Reading a nanobody interface with sulfur carrier protein ThiS

The target, ThiS from a Pseudomonadota bacterium: MITVKVNDEAVEVRGNCSIADALILWGYRSVSIAVAINNEFVPRSTYGQHILLANDCVDIVTPVQGG

The starting nanobody: QVQLVESGGGSVQAGGSLRLSCAASGNTSRIFFYGWFRQAPGKEREGVAALDVDKGKQYYADSVKGRFTVSLDNAKNTVYLQMNSLKPEDTALYYCAAEVDIGSGSSSADEEDEYWGQGTQVTVSA

Predicted complex (target, then binder):
Amino acid sequence: MITVKVNDEAVEVRGNCSIADALILWGYRSVSIAVAINNEFVPRSTYGQHILLANDCVDIVTPVQGG
Amino acid sequence: QVQLVESGGGSVQAGGSLRLSCAASGNTSRIFFYGWFRQAPGKEREGVAALDVDKGKQYYADSVKGRFTVSLDNAKNTVYLQMNSLKPEDTALYYCAAEVDIGSGSSSADEEDEYWGQGTQVTVSA
Repeated sequence: MITVKVNDEAVEVRGNCSIADALILWGYRSVSIAVAINNEFVPRSTYGQHILLANDCVDIVTPVQGG
Repeated sequence: QVQLVESGGGSVQAGGSLRLSCAASGNTSRIFFYGWFRQAPGKEREGVAALDVDKGKQYYADSVKGRFTVSLDNAKNTVYLQMNSLKPEDTALYYCAAEVDIGSGSSSADEEDEYWGQGTQVTVSA
């Protein structure tokens, strides 16, 4: 298990966990999102290959509702 | 659909400046996040800067903080990357990307939620 921060909240995930796997576990599979890790924008095409590391700071950006 | 067209790339000596533009067209009202990426030969594509459209929060990779600035002219649907104090290691093909809110209910299964430009080359000479 490793610890990451998701929108400033500590969350534990297994070792060798991709962004794609984490988003499913965190319940984001049905919403539009953008991801930045350690202040770097992460392209959606790389989510399956990008492995989370201990102490990563993950920002999940969602669209504003009410459009 | 959304189209992104980058411009403003070129060659410059170290210490110089360039301003990249990324003009978005098509169904742009649903764009909620813009990003700039770069890819140098033999390296993985890396995020450089990004902007949350609605909240205005800016993201910068550590390697470019203090030198690069992302901004948006929402009326023109154009995002900019001002690159100052350029270094040879900034040499790369720079891509603009946009994240689109496609909704969950009535959208076609064929709608894309992420669009990319073709890239603009930046070359920084020592």

The site combines a hydrophobic surface formed by the target's Ala34, Phe41, Pro43, Val61 and Pro63 with polar neighbors such as Ser32, Glu40 and Arg44. At the start, the binder's CDR1 and CDR2 loops and framework cover much of that surface, while acidic CDR3 residues pair with Arg44. Numbering runs sequentially along each chain, without an antibody scheme, and mutations always refer to the binder. All structures and binding outcomes here are computed, and none comes from an experiment.

In round 1, what does V100S/I102T do to the starting design?

Prediction: The variant is an equally good predicted binder, so the start remains the current lead. In CDR3, Ser100 only grazes the target's Ser32, as valine did. Thr102 loses the backbone hydrogen bond that isoleucine made to that serine, which suggests the bond matters little.

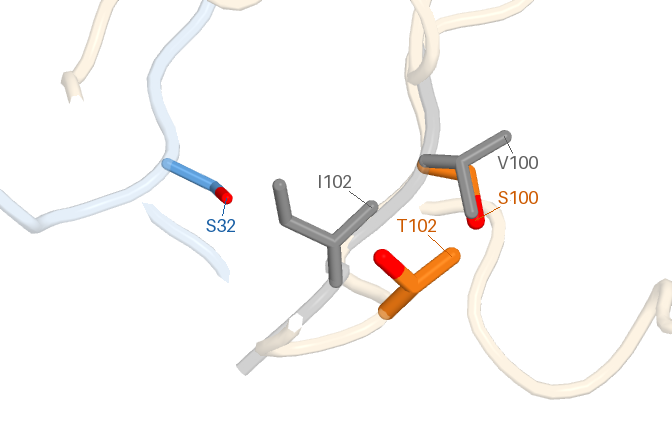
V100S/I102T near target Ser32, with old side chains in gray, new ones in orange and target residues in blue. The close-ups each come from a single predicted structure, whose polar contacts are dashed; the text follows the consensus of the predictions, so the two can differ.

How does F32W/G35L/E111D fare in round 2?

Prediction: This is a better predicted binder and becomes the current lead. In CDR1, Trp32 covers the same target residues as phenylalanine did, Ser32 to Ala34 and Val61 to Pro63. Leu35 presses against the target's Phe41, which glycine hardly reached, while Asp111 in CDR3 stays out of contact. The binder's Tyr59 also shifts onto target Phe41 and Val61, and its Lys57 loses a salt bridge. Fuller burial of Phe41 is a plausible reason for the gain, though the mutations arrive together.

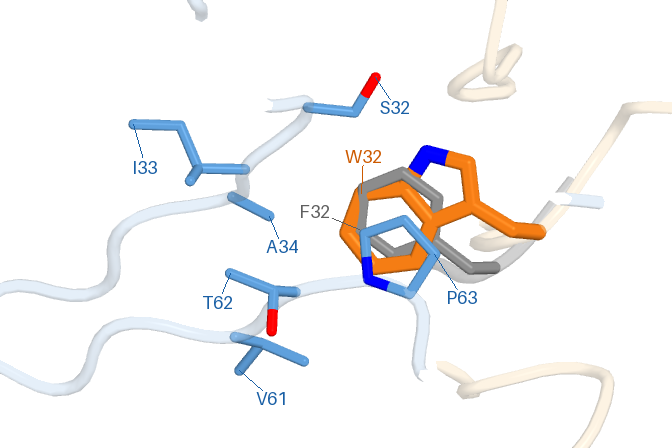
F32W with target Ser32, Ile33, Ala34, Val61, Thr62 and Pro63.

Round 3 tries W32F/S104A/D113S. What follows?

Prediction: The result is a poorer predicted binder, and the lead stays. Phe32 lacks tryptophan's contact with the target's Ala34. In CDR3, Ala104 loses a faint touch on target Ser30, and Ser113 gives up aspartate's salt bridge to target Arg44. This round cannot say which loss matters.

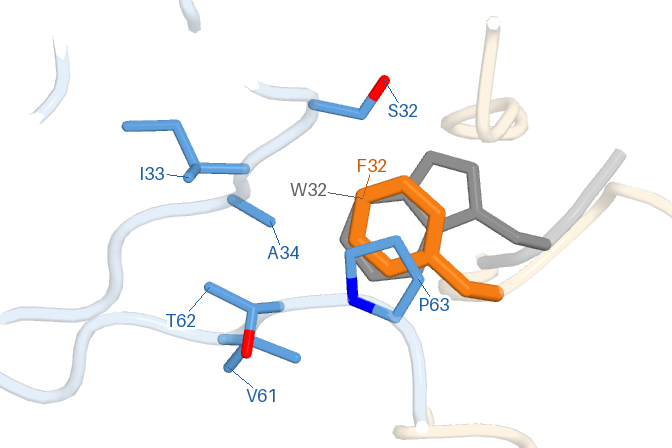
W32F beside target Ser32 to Ala34 and Val61 to Pro63.

What happens with F33P/A50G/I102V in round 4?

Prediction: A far poorer predicted binder results, with no reliable docked structure, and it is dropped. In the lead, Phe33 of CDR1 and Ala50 of CDR2 both rest against the target's Phe41, while Ile102 is marginal. Proline constrains the backbone and glycine removes a methyl group, so together they may dismantle the pocket around that ring.

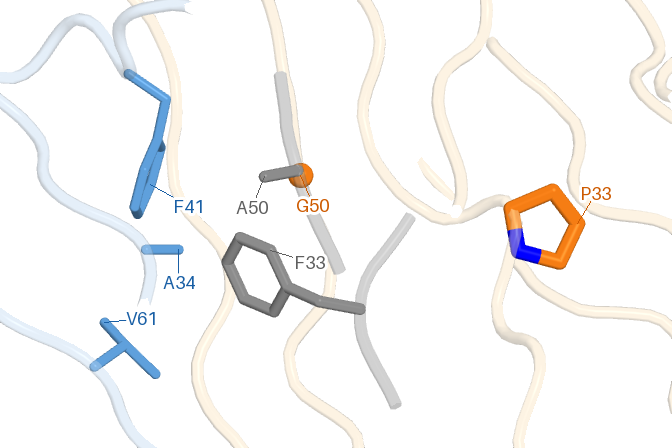
F33P/A50G overlaid on the lead's pose, with target Ala34, Phe41 and Val61.

Where does A50N/V100H/D113Q leave the design in round 5?

Prediction: It too is a far poorer predicted binder, and the lead is kept. The complex is too uncertain to read new contacts. Asparagine puts a larger, polar group where Ala50 met the target's Phe41, which may be hard to accommodate. His100 replaces a peripheral valine and Gln113 removes a charge facing target Arg44, so either could contribute.

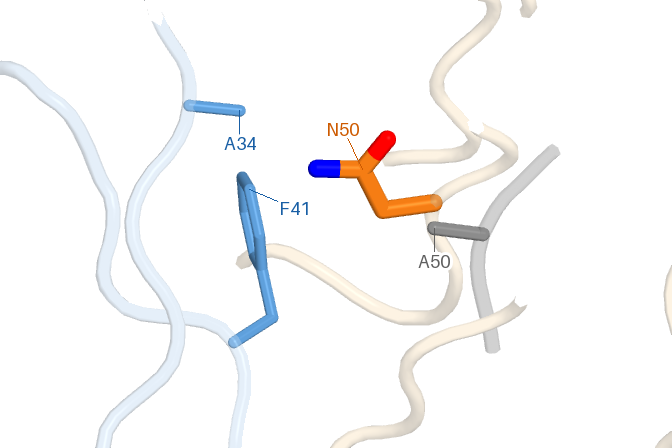
A50N beside target Ala34 and Phe41.

Round 6 brings F33L/D113S. How does it compare?

Prediction: The pair yields a better predicted binder, the new current lead. Leu33 keeps contact with the target's Phe41 but leaves Ala34, and Ser113 trades the salt bridge to target Arg44 for a hydrogen bond. Leucine may fit around Phe41 more comfortably than another ring, although neither mutation is tested alone. D113S also appeared in round 3, so losing that salt bridge is not always costly.

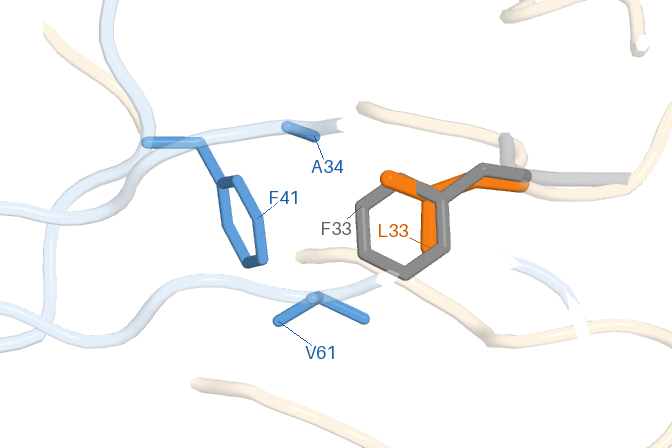
F33L with target Ala34, Phe41 and Val61.

What is the effect of S106Q in round 7?

Prediction: Predicted binding is essentially unchanged, and the lead holds. Ser106 in CDR3 merely brushes the target's Ser30, and glutamine finds no lasting partner. The position probably lies outside the working interface.

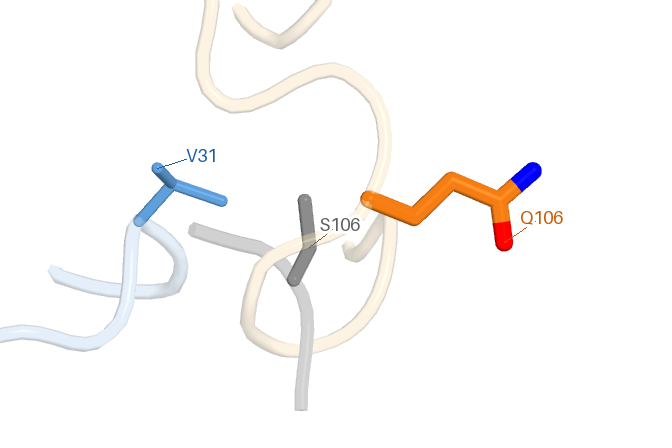
S106Q near target Val31.

And Y59I/E114W in round 8?

Prediction: This variant is a far poorer predicted binder and is set aside, with no dependable placement on the target. Tyr59 in CDR2 had spanned the target's Phe41 and Val61, a reach that isoleucine may lack. Glu114 in CDR3 had lain against target Arg44 and hydrogen-bonded to its backbone, and tryptophan cannot accept a hydrogen bond as that carboxylate can. Either change might be responsible.

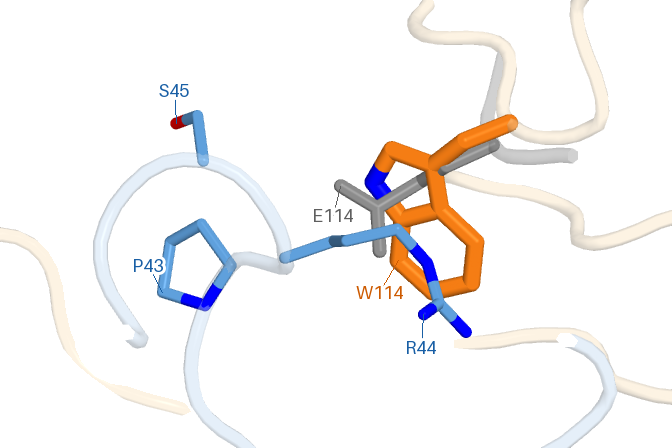
E114W superimposed on the lead's pose, with target Pro43, Arg44 and Ser45.

In round 9, how does W32F/V53K perform?

Prediction: It is neither a better nor a poorer predicted binder, so nothing is carried forward. Phe32 exchanges contact with the target's Ala34 for contact with Ser32, while the binder's Glu99 picks up Ala34. Position 53 in CDR2 stays clear of the target as valine or lysine, which may be why the charge is tolerated.

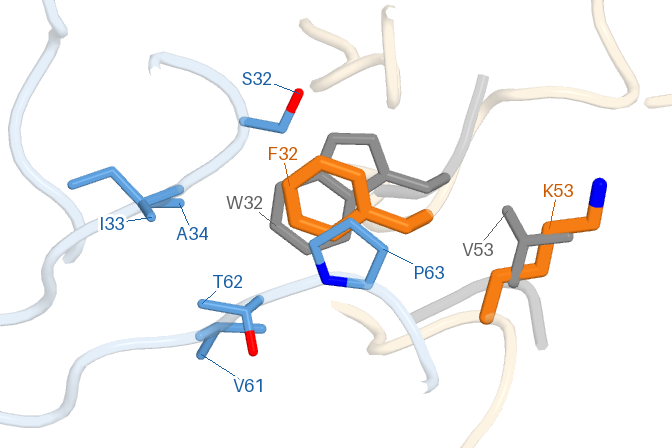
W32F/V53K with target Ser32 to Ala34 and Val61 to Pro63.

What does W32F do alone in round 10?

Prediction: Again the variant is a comparable predicted binder, and the lead retains Trp32. The contacts shift as in round 9, including lost hydrogen bonds from binder Lys55 and Asp62 to target Thr62 and Asn39. Either aromatic ring seems adequate here. That hints that Leu35 mattered more in round 2, and that round 3 reflects S104A or the combination, though the surrounding sequence has since changed.

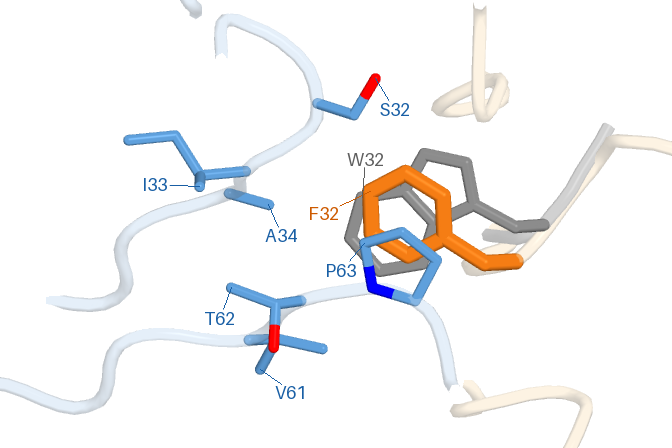
W32F among target Ser32, Ile33, Ala34, Val61, Thr62 and Pro63.

Round 11 tests I102L. What is the outcome?

Prediction: The lead stays, because the variant is about as good a predicted binder. Leu102 leans on the target's Val31 and gives up the backbone hydrogen bond to target Ser32. As in round 1, this edge of CDR3 appears able to lose that bond at little cost.

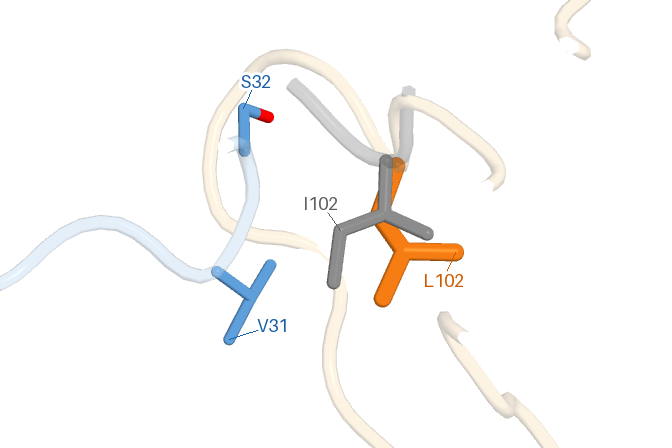
I102L beside target Val31 and Ser32.

How does round 12 turn out with L33A/L35T?

Prediction: The design becomes a far poorer predicted binder, without a credible binding arrangement, and is discarded. Both leucines had nestled against the target's Phe41. Alanine is much shorter and threonine is smaller and partly polar, so the pair probably leaves the ring poorly enclosed.

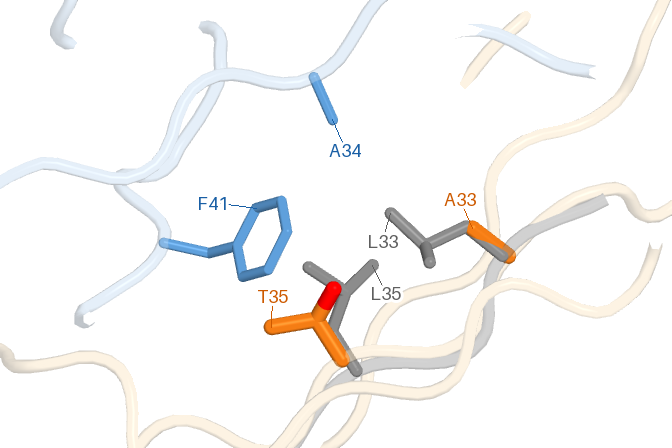
L33A/L35T laid onto the lead's pose, with target Ala34 and Phe41.

What comes of L35V/E114K in round 13?

Prediction: Here is another far poorer predicted binder, with no trustworthy complex, so the lead stands. Valine may fall short of the target's Phe41 where Leu35 reached it. Lys114 replaces the glutamate that held the backbone of target Arg44 and brings positive charge close to that arginine. Since the start managed with Gly35, the charge reversal is a reasonable suspect, but it is not isolated.

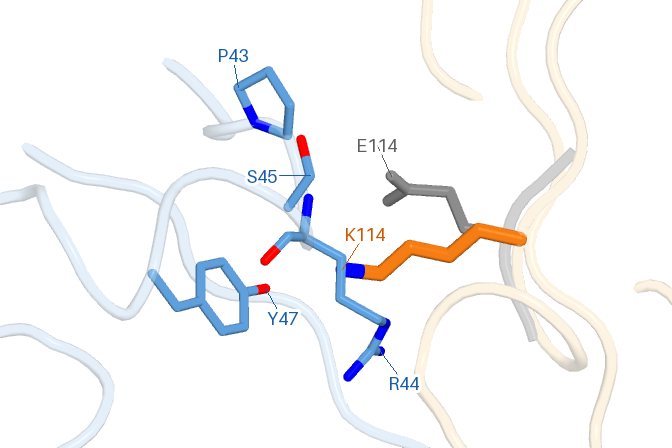
E114K placed on the lead's pose, with target Pro43, Arg44, Ser45 and Tyr47.

Round 14 introduces W32L/D52Y. What is expected?

Prediction: A far poorer predicted binder emerges, its position on the target unresolved, and it is not kept. Leucine offers less surface than the Trp32 ring that covered the target's Ile33, Ala34 and Val61 to Pro63. In CDR2, Asp52 only skimmed target Val61 and Thr62, and a rigid tyrosine might crowd them. The two effects cannot be separated.

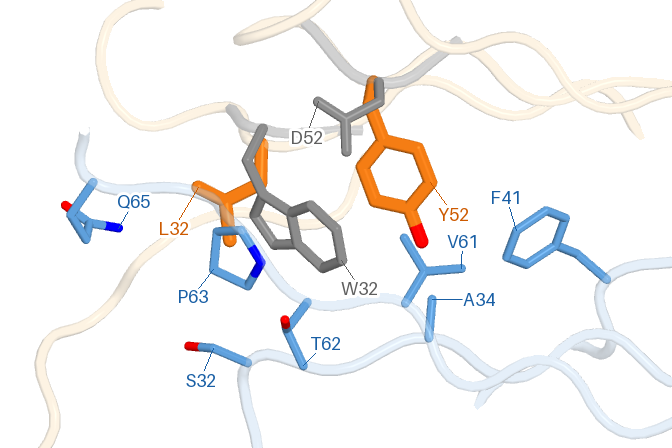
W32L/D52Y overlaid on the lead's pose, with target Ser32, Ala34, Phe41, Val61 to Pro63 and Gln65.

How does L33Y/Y59L/S106F do in round 15?

Prediction: The lead is retained over this far poorer predicted binder, whose docking is too uncertain to interpret. Tyr33 adds bulk and a hydroxyl where leucine met the target's Phe41, and Leu59 removes the ring that bridged target Phe41 and Val61. These seem likelier causes than Phe106, which sits at the fringe.

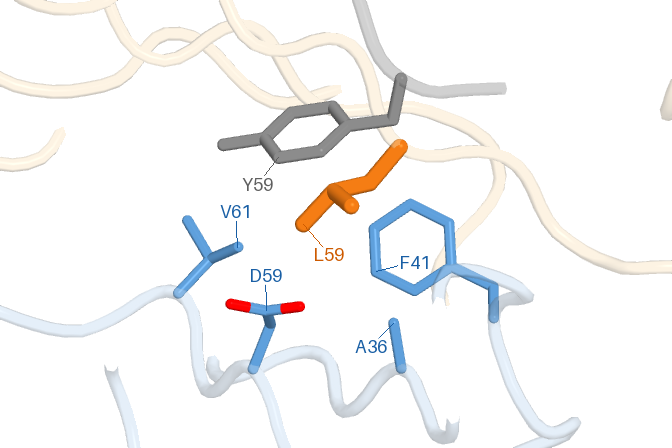
Y59L with target Ala36, Phe41, Asp59 and Val61.

What does D52K bring in round 16?

Prediction: It makes a better predicted binder and takes over as the current lead. Where aspartate had only glancing contact, Lys52 lies along the target's Val61 and hydrogen-bonds to the backbone of target Thr62. The binder's Lys55 gives up its own bond to that backbone, and its Asp101 loses contact with target Pro63. This lone mutation earns the credit, probably because a flexible hydrocarbon chain suits the valine while its amine reaches a backbone carbonyl.

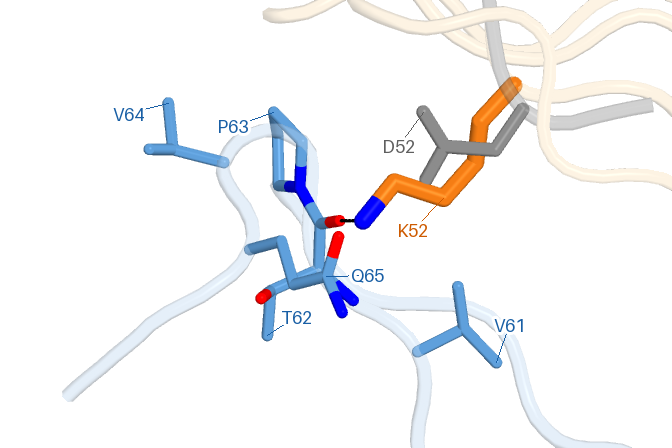
D52K with target Val61, Thr62, Pro63, Val64 and Gln65.

The best design overall carries F32W/F33L/G35L/D52K/E111D/D113S. It is a far better predicted binder than the start, and its interface is modelled with confidence.

Its sequence: QVQLVESGGGSVQAGGSLRLSCAASGNTSRIWLYLWFRQAPGKEREGVAALKVDKGKQYYADSVKGRFTVSLDNAKNTVYLQMNSLKPEDTALYYCAAEVDIGSGSSSADDESEYWGQGTQVTVSA

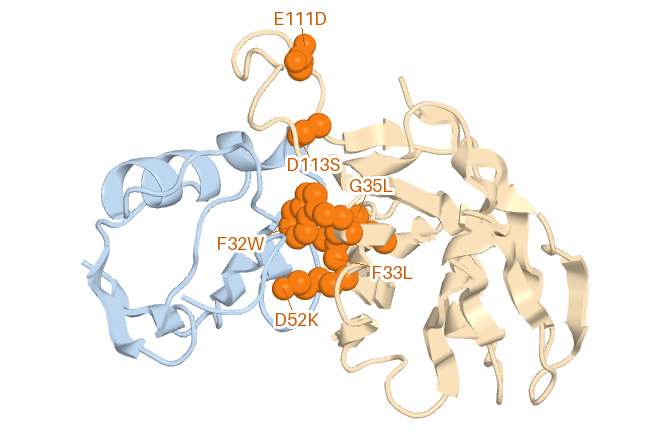
The whole final complex, with the target in pale blue, the binder in pale orange and side chains that differ from the start as orange spheres.

The predictions favor a snug hydrophobic pocket around the target's Phe41, built from binder Leu33, Leu35, Phe37, a small Ala50 and an aromatic Tyr59. Beside it, they favor tryptophan or phenylalanine at binder position 32 to cover target Val61 to Pro63, and lysine at 52 to reach Val61 and the Thr62 backbone. At the target's Arg44, the favored arrangement keeps binder Glu99 for a salt bridge and Glu114 for a backbone hydrogen bond, with serine sufficient at 113. Binder positions 53, 100, 102 and 106 tolerate some change without predicted gain.

The predictions disfavor variants that shrink the pocket's lining or add polar groups to it, replace the ring at binder position 32 or 59 with an aliphatic side chain, or put tryptophan or lysine at 114. Each of those changes came with other mutations, so these cautions are less certain than the predicted benefit of Lys52.